# A minibinder against Oxyrrhis marina MMS19

The binder covers a mostly helical surface near the start of the target sequence, where small and nonpolar side chains lie among several acidic ones and an adjoining loop carries a tryptophan. The target is the MMS19 nucleotide excision repair protein of Oxyrrhis marina, possibly just one domain of it, and the binder is a 75-residue miniprotein.

Target sequence: MATIQTMVAWENDCSVQREGGRVLHDLADHYAAAVVDANGNAALMQGLEKHLSDAETVVAILGAIHRLTFHEAARRDFRRRGAVALAADLAREAQTAEVQSSAKRVLRRLVDGPV

Starting binder sequence: HRLLIRQLRFFIMVLKKMLENPDKLTEADKRLMKRIIEVVGELFKLYYAISDDPDDEVEEIRKRYPEYKEAAAKV

In silico complex, binder last:
């Protein structure tokens, strides 16, 4: 997964994280297991935490996270990494309506239903 | 299709960033750059295998890509 390796290696570059997040978002529909196996969850969390001030990057990464949470192993892994608290903080302190709605979508998927 | 175009755009952006300051690239970055060049080649093959109506952005990338590949070989 060259996209994930690139995001990890270039964690400080906002454009790499934003566009890499969009690639992983599109991959999550058919390749969610491969994304998880390549440590895509860790890369997405790292990119989110590094670039909290860039609304477009936050939205892109949250979109990828949201799609991955439909894969149960990924959902559990995101919960282990603290995504519930981070999504809640992002929804509460949202810079834009799009950040807020994206964060709420992720939070809703991570909230204890069938745990 | 859209996923192929998005991946092409992403990797070309990364190659451009790497080649802006080639002296700052670590050995790991250089290995990643070689891998990206291989991946872009495969993405082009897949794109043209399934598309009869080339996207203007993809054609622009195809025209510019040999310059990036040649520059990467010198690093």
């Amino acid at each position: 997964m060259a996209t994930i390796q690139t995001m990890v290696a270039w964690e400080n570059d906002c454009s790499v994280q934003r566009e890499g997040g969009r690639v992983l978002h599109d991959l999550a529909d058919h390749y969610a297991a491969a994304v998880v196996d390549a440590n895509g969850n860790a890369a997405l969390m790292q990119g989110l935490e590094k670039h909290l001030s860039d609304a477009e990057t936050v939205v892109a990464i949250l979109g990828a996270i949201h799609r991955l949470t439909f894969h149960e192993a990924a959902r559990r892994d995101f919960r282990r990494r603290g995504a519930v608290a981070l999504a809640a903080d992002l929804a509460r302190e949202a810079q834009t309506a799009e950040v807020q709605s994206s964060a709420k979508r992720v939070l809703r998927r991570l909230v204890d239903g069938p745990v | 299709h859209r996923l192929l175009i998005r991946q092409l755009r992403f990797f070309i952006m990364v190659l451009k960033k790497m080649l802006e300051n080639p002296d700052k690239l670590t050995e790991a970055d250089k290995r990643l750059m070689k891998r990206i060049i291989e991946v872009v080649g495969e993405l082009f093959k897949l794109y043209y295998a399934i598309s009869d109506d080339p996207d203007d952005e993809v054609e622009e990338i195809r025209k510019r890509y040999p310059e990036y590949k040649e520059a990467a070989a010198k690093v």

All structures here are computed, and every effect on binding is predicted from them rather than measured. Each variant makes one substitution in the incumbent, the best design so far, which at first is the starting binder.

## 1. D53E

Binder D53 sits in a loop and has no steady contact with the target. D53E is predicted to be binding-neutral. The glutamate makes no lasting contact either, and keeping the same charge away from the interface probably changes little. The incumbent stays.

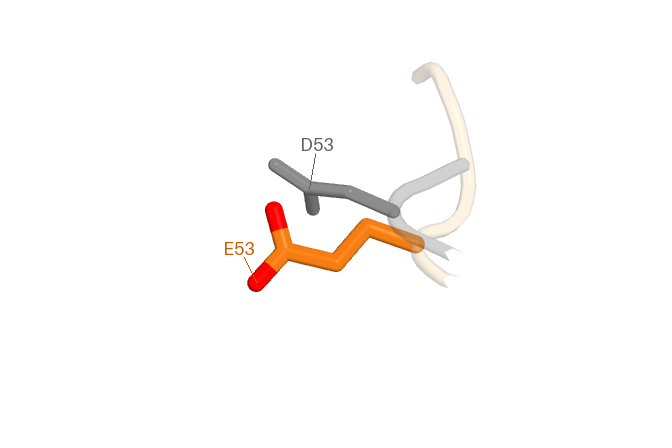
D53E, with the old side chain in gray and the new one in orange; target residues, blue in these close-ups, are too distant to appear here. Here and below, any dashes link polar atoms that lie close in one sampled model; the text goes by what most predictions agree on, which may be fewer bonds.

## 2. D29L

Binder D29, in helix 2, only grazes target W10. Predicted affinity for the D29L variant goes down, and D29 is retained. The variant has no reliable modeled placement on the target, so its contacts are unknown. A bulky, branched hydrophobic side chain may fit poorly at this edge of the interface.

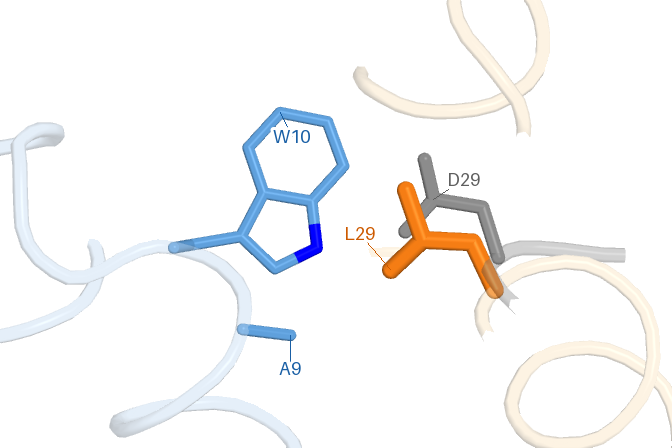
D29L beside target A9 and W10.

## 3. R35Q

In helix 2, binder R35 rests against target A2 and hydrogen-bonds to target Q5. By the model's reckoning, the R35Q variant is about as good a binder as the incumbent. Glutamine keeps the hydrogen bond but gives up the A2 contact, while binder L32 gains a contact with target Q5. A neutral polar group seems sufficient here, but the substitution is not carried forward.

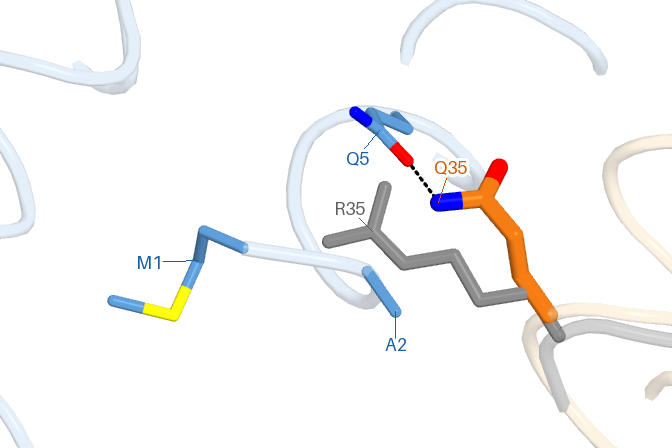
R35Q with target M1, A2 and Q5.

## 4. L32M

Binder L32, also in helix 2, packs against target T6. The L32M variant is expected to bind less tightly than the incumbent and is set aside. No dependable bound arrangement emerges for it. Since methionine is also hydrophobic, the loss suggests that shape matters: a longer, more flexible chain may replace branched leucine poorly.

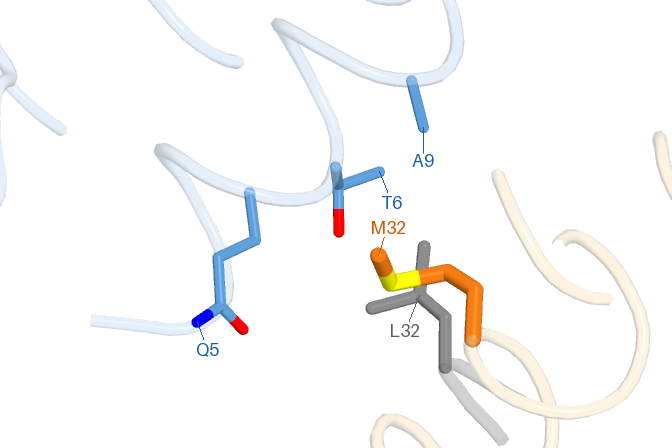
L32M near target Q5, T6 and A9.

## 5. R2K

Binder R2, at the start of helix 1, forms a salt bridge with target D26. In the prediction, R2K leaves binding about where it was. Lysine keeps the positive charge but holds no steady contact, so this bridge appears dispensable, perhaps because binder R6 also pairs with target D26. The incumbent keeps R2.

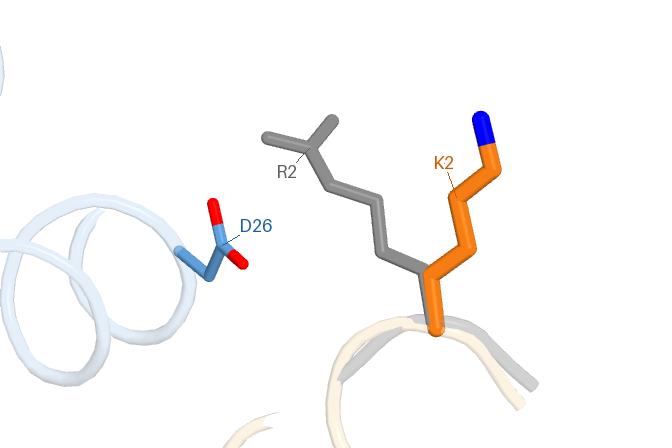
R2K and target D26.

## 6. K17L

Binder K17, in helix 1, lies against target W10, D13 and V16 and forms a salt bridge with that aspartate. Predicted affinity falls with K17L, so lysine stays. The model cannot place this variant with confidence. Leucine offers nonpolar surface but cannot pair with a carboxylate, and losing that pairing is a plausible cause.

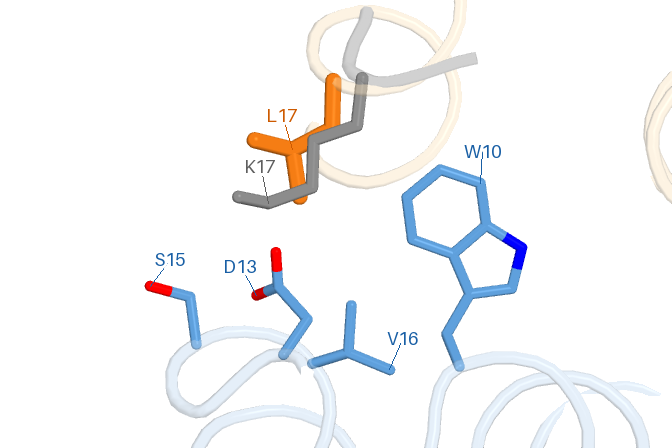
K17L among target W10, D13, S15 and V16.

## 7. F10H

From the middle of helix 1, binder F10 nestles among target T3, T6, V16, E19, G20 and V23. The model makes the F10H variant a far weaker binder than the incumbent, and it is dropped. Its position on the target is uncertain. Phenylalanine probably fills a largely nonpolar hollow, where target G20 leaves room for a ring. Histidine is smaller and more polar, and burying its nitrogens without hydrogen-bond partners would be costly.

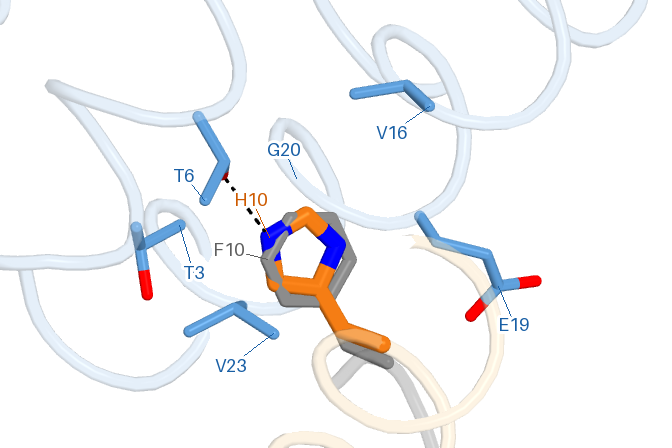
F10H with target T3, T6, V16, E19, G20 and V23.

## 8. M13H

Binder M13, in helix 1, lies along target S15, V16 and E19. The M13H variant is computed to bind less tightly than the incumbent and is not kept. Histidine hydrogen-bonds to target S15 in place of that packing, and target V16 gains a contact with binder V14 while losing one with binder K17. The new hydrogen bond apparently does not repay the loss of methionine's pliable, nonpolar fit.

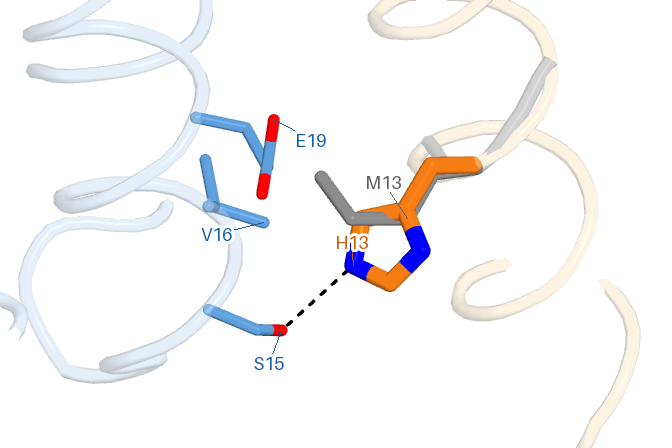
M13H beside target S15, V16 and E19.

## 9. F44L

Binder F44 belongs to helix 2 and makes no consistent contact with the target. F44L is a large predicted gain for binding, and this variant becomes the incumbent. Leucine has no steady target contact either, so the contacts do not explain the result. One possibility is that the smaller side chain lets the binder's helices settle into a more suitable arrangement.

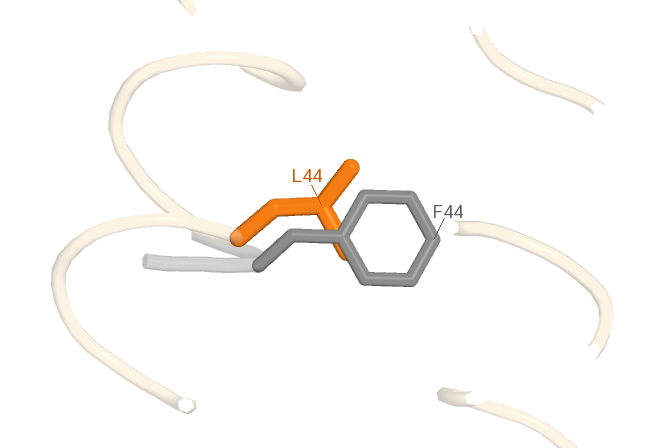
F44L, with no target residue near enough to draw.

## 10. R35Y

In the incumbent, which now carries F44L, binder R35 only brushes target Q5. Predicted affinity for the R35Y variant goes down, and arginine remains. Tyrosine rests on target A2, but that contact brings no net benefit. Given the earlier tolerance of glutamine, this position may suit a flexible polar side chain better than a rigid ring.

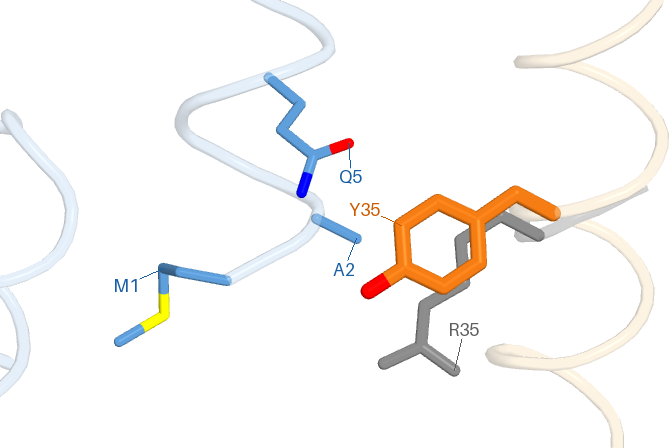
R35Y near target M1, A2 and Q5.

## 11. K17N

Binder K17 still touches target W10, D13 and V16, with its salt bridge to D13 intact. By the model's reckoning, the K17N variant is a much weaker binder than the incumbent, and it is discarded. There is no trustworthy bound structure to inspect. Asparagine lacks the charge, as leucine did, and also offers little hydrocarbon for packing. Together the variants suggest that both lysine's charged tip and its long stem contribute.

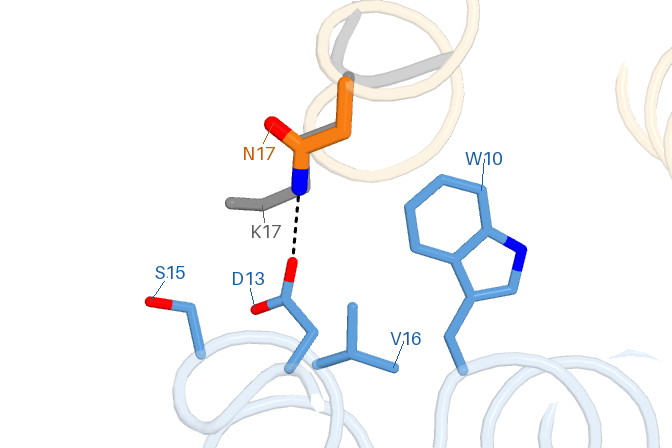
K17N with target W10, D13, S15 and V16.

## 12. L46E

Binder L46, in helix 2, has no lasting contact with the target. The L46E variant is predicted to bind more tightly than the incumbent and replaces it, carrying F44L along. Glutamate does not engage the target steadily either, leaving the gain unexplained by contacts. It may favor the binder's own fold through better solvation or pairing with nearby basic residues.

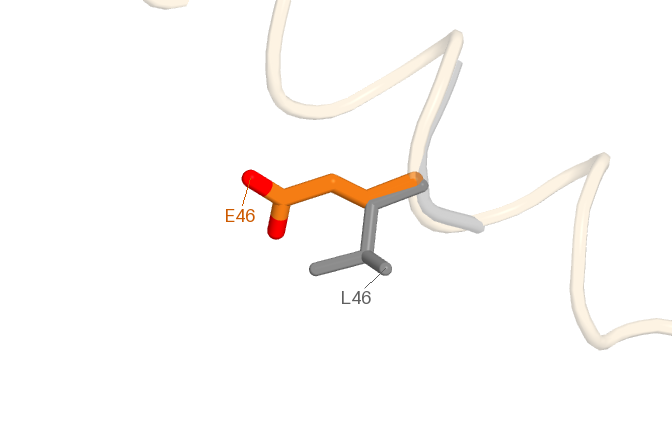
L46E, with no target residue within drawing distance.

## 13. H1N

Binder H1 precedes helix 1 and makes no stable target contact. H1N is a computed gain for binding and joins F44L and L46E in the incumbent. Asparagine also lacks a steady partner on the target, so the contacts offer no explanation. It often caps the beginning of a helix, and might stabilize helix 1 in that way.

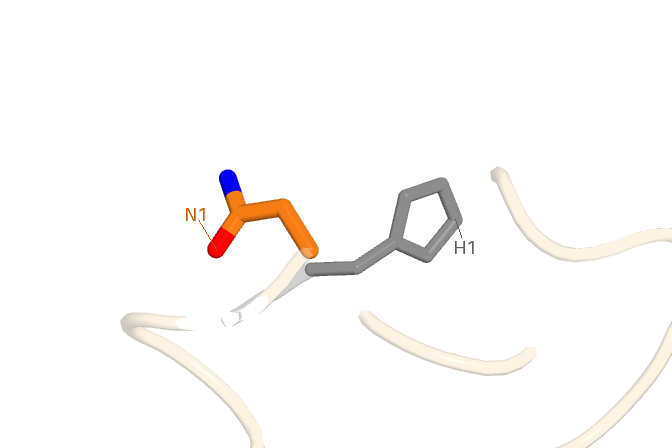
H1N, with no target residue close enough to show.

## 14. D29G

In the current incumbent, binder D29 hydrogen-bonds to target W10. Predicted affinity for the D29G variant stays about the same, and the incumbent is unchanged. Glycine has no steady target contact, while binder L32 picks up one with target Q5. The hydrogen bond thus seems dispensable. The earlier loss with D29L may reflect leucine's bulk or nonpolar character, although that substitution was made in a different background.

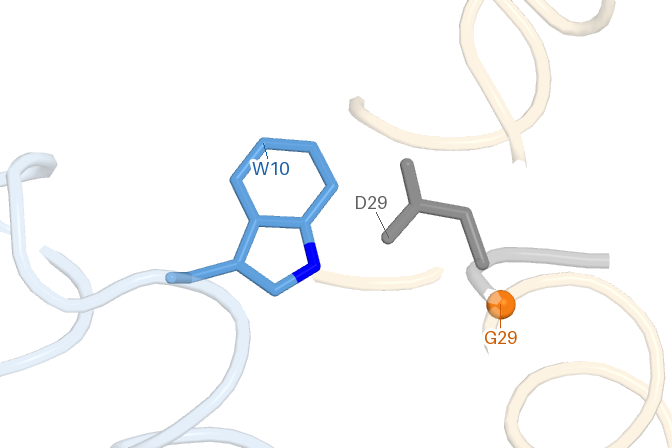
D29G and target W10.

## 15. L32K

Binder L32 continues to rest on target T6. The model rates the L32K variant a far weaker binder than the incumbent, so leucine stays. Lysine lies against target A9 instead, and target W10 loses both its packing with binder K17 and its hydrogen bond with binder D29. A long, charged chain here probably disturbs the neighboring interface. As with L32M, leucine's compact shape appears hard to replace.

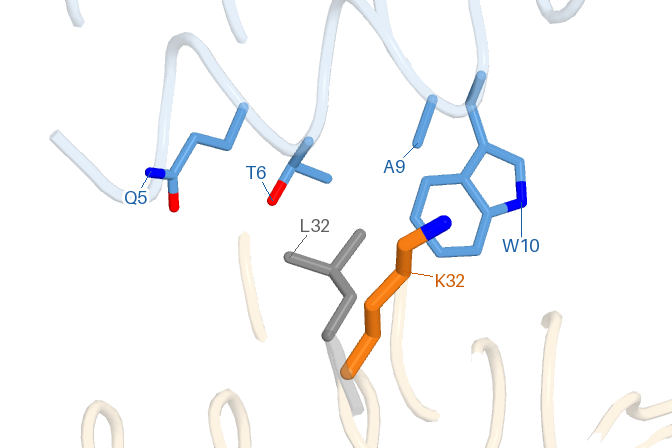
L32K among target Q5, T6, A9 and W10.

## 16. K45D

Binder K45, in helix 2, has no persistent contact with the target. The K45D variant is expected to bind about as tightly as the incumbent and is not adopted. Aspartate likewise finds no steady partner on the target. The indifference to this charge reversal suggests that the gain from neighboring L46E is not simply a matter of making the binder more negative.

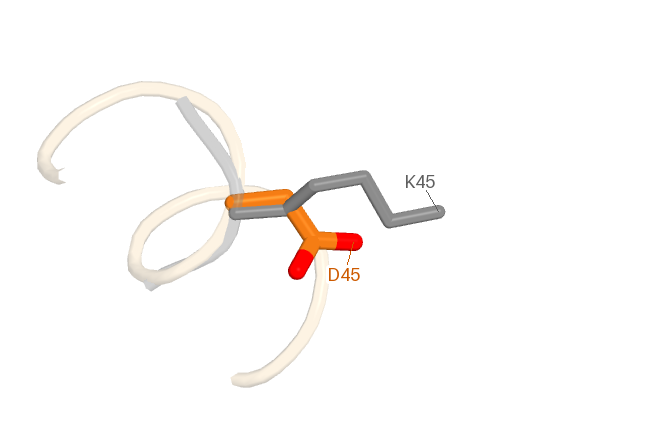
K45D, with no target residue near enough to appear.

## The resulting design

The best design overall carries H1N, F44L and L46E. It is predicted to bind far better than the starting binder, and its interface is modeled with confidence.

Final binder sequence: NRLLIRQLRFFIMVLKKMLENPDKLTEADKRLMKRIIEVVGELLKEYYAISDDPDDEVEEIRKRYPEYKEAAAKV

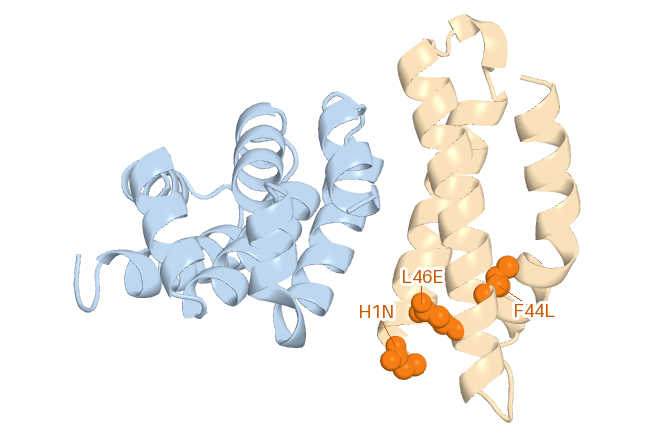
The whole final complex, with the target in pale blue, the binder in pale orange and the side chains changed by H1N, F44L and L46E as orange spheres.

## What this target wants from a binder

The predictions favor an interface carried mainly by binder helix 1. Position 10 calls for a nonpolar ring, with phenylalanine settling between the target helices around T6, V16, G20 and V23. Position 17 favors lysine, long enough to lie against target W10 and V16 and charged to pair with target D13. Flexible, nonpolar methionine suits binder position 13, and compact leucine suits position 32 in helix 2, against target T6.

Binder L3, R6, F11, V14 and M18 supply further packing, and R6 forms a salt bridge with target D26, though no variant tests these positions. The polar contacts of binder R2 and D29 appear optional, and position 35 accepts glutamine.

The predictions argue against histidine at binder position 10 or 13, shorter uncharged residues at 17, methionine and especially lysine at 32, leucine at 29 and tyrosine at 35. They favor preserving the central contacts together with asparagine at 1, leucine at 44 and glutamate at 46, none of which steadily touches the target and all of which may act through the binder's own structure.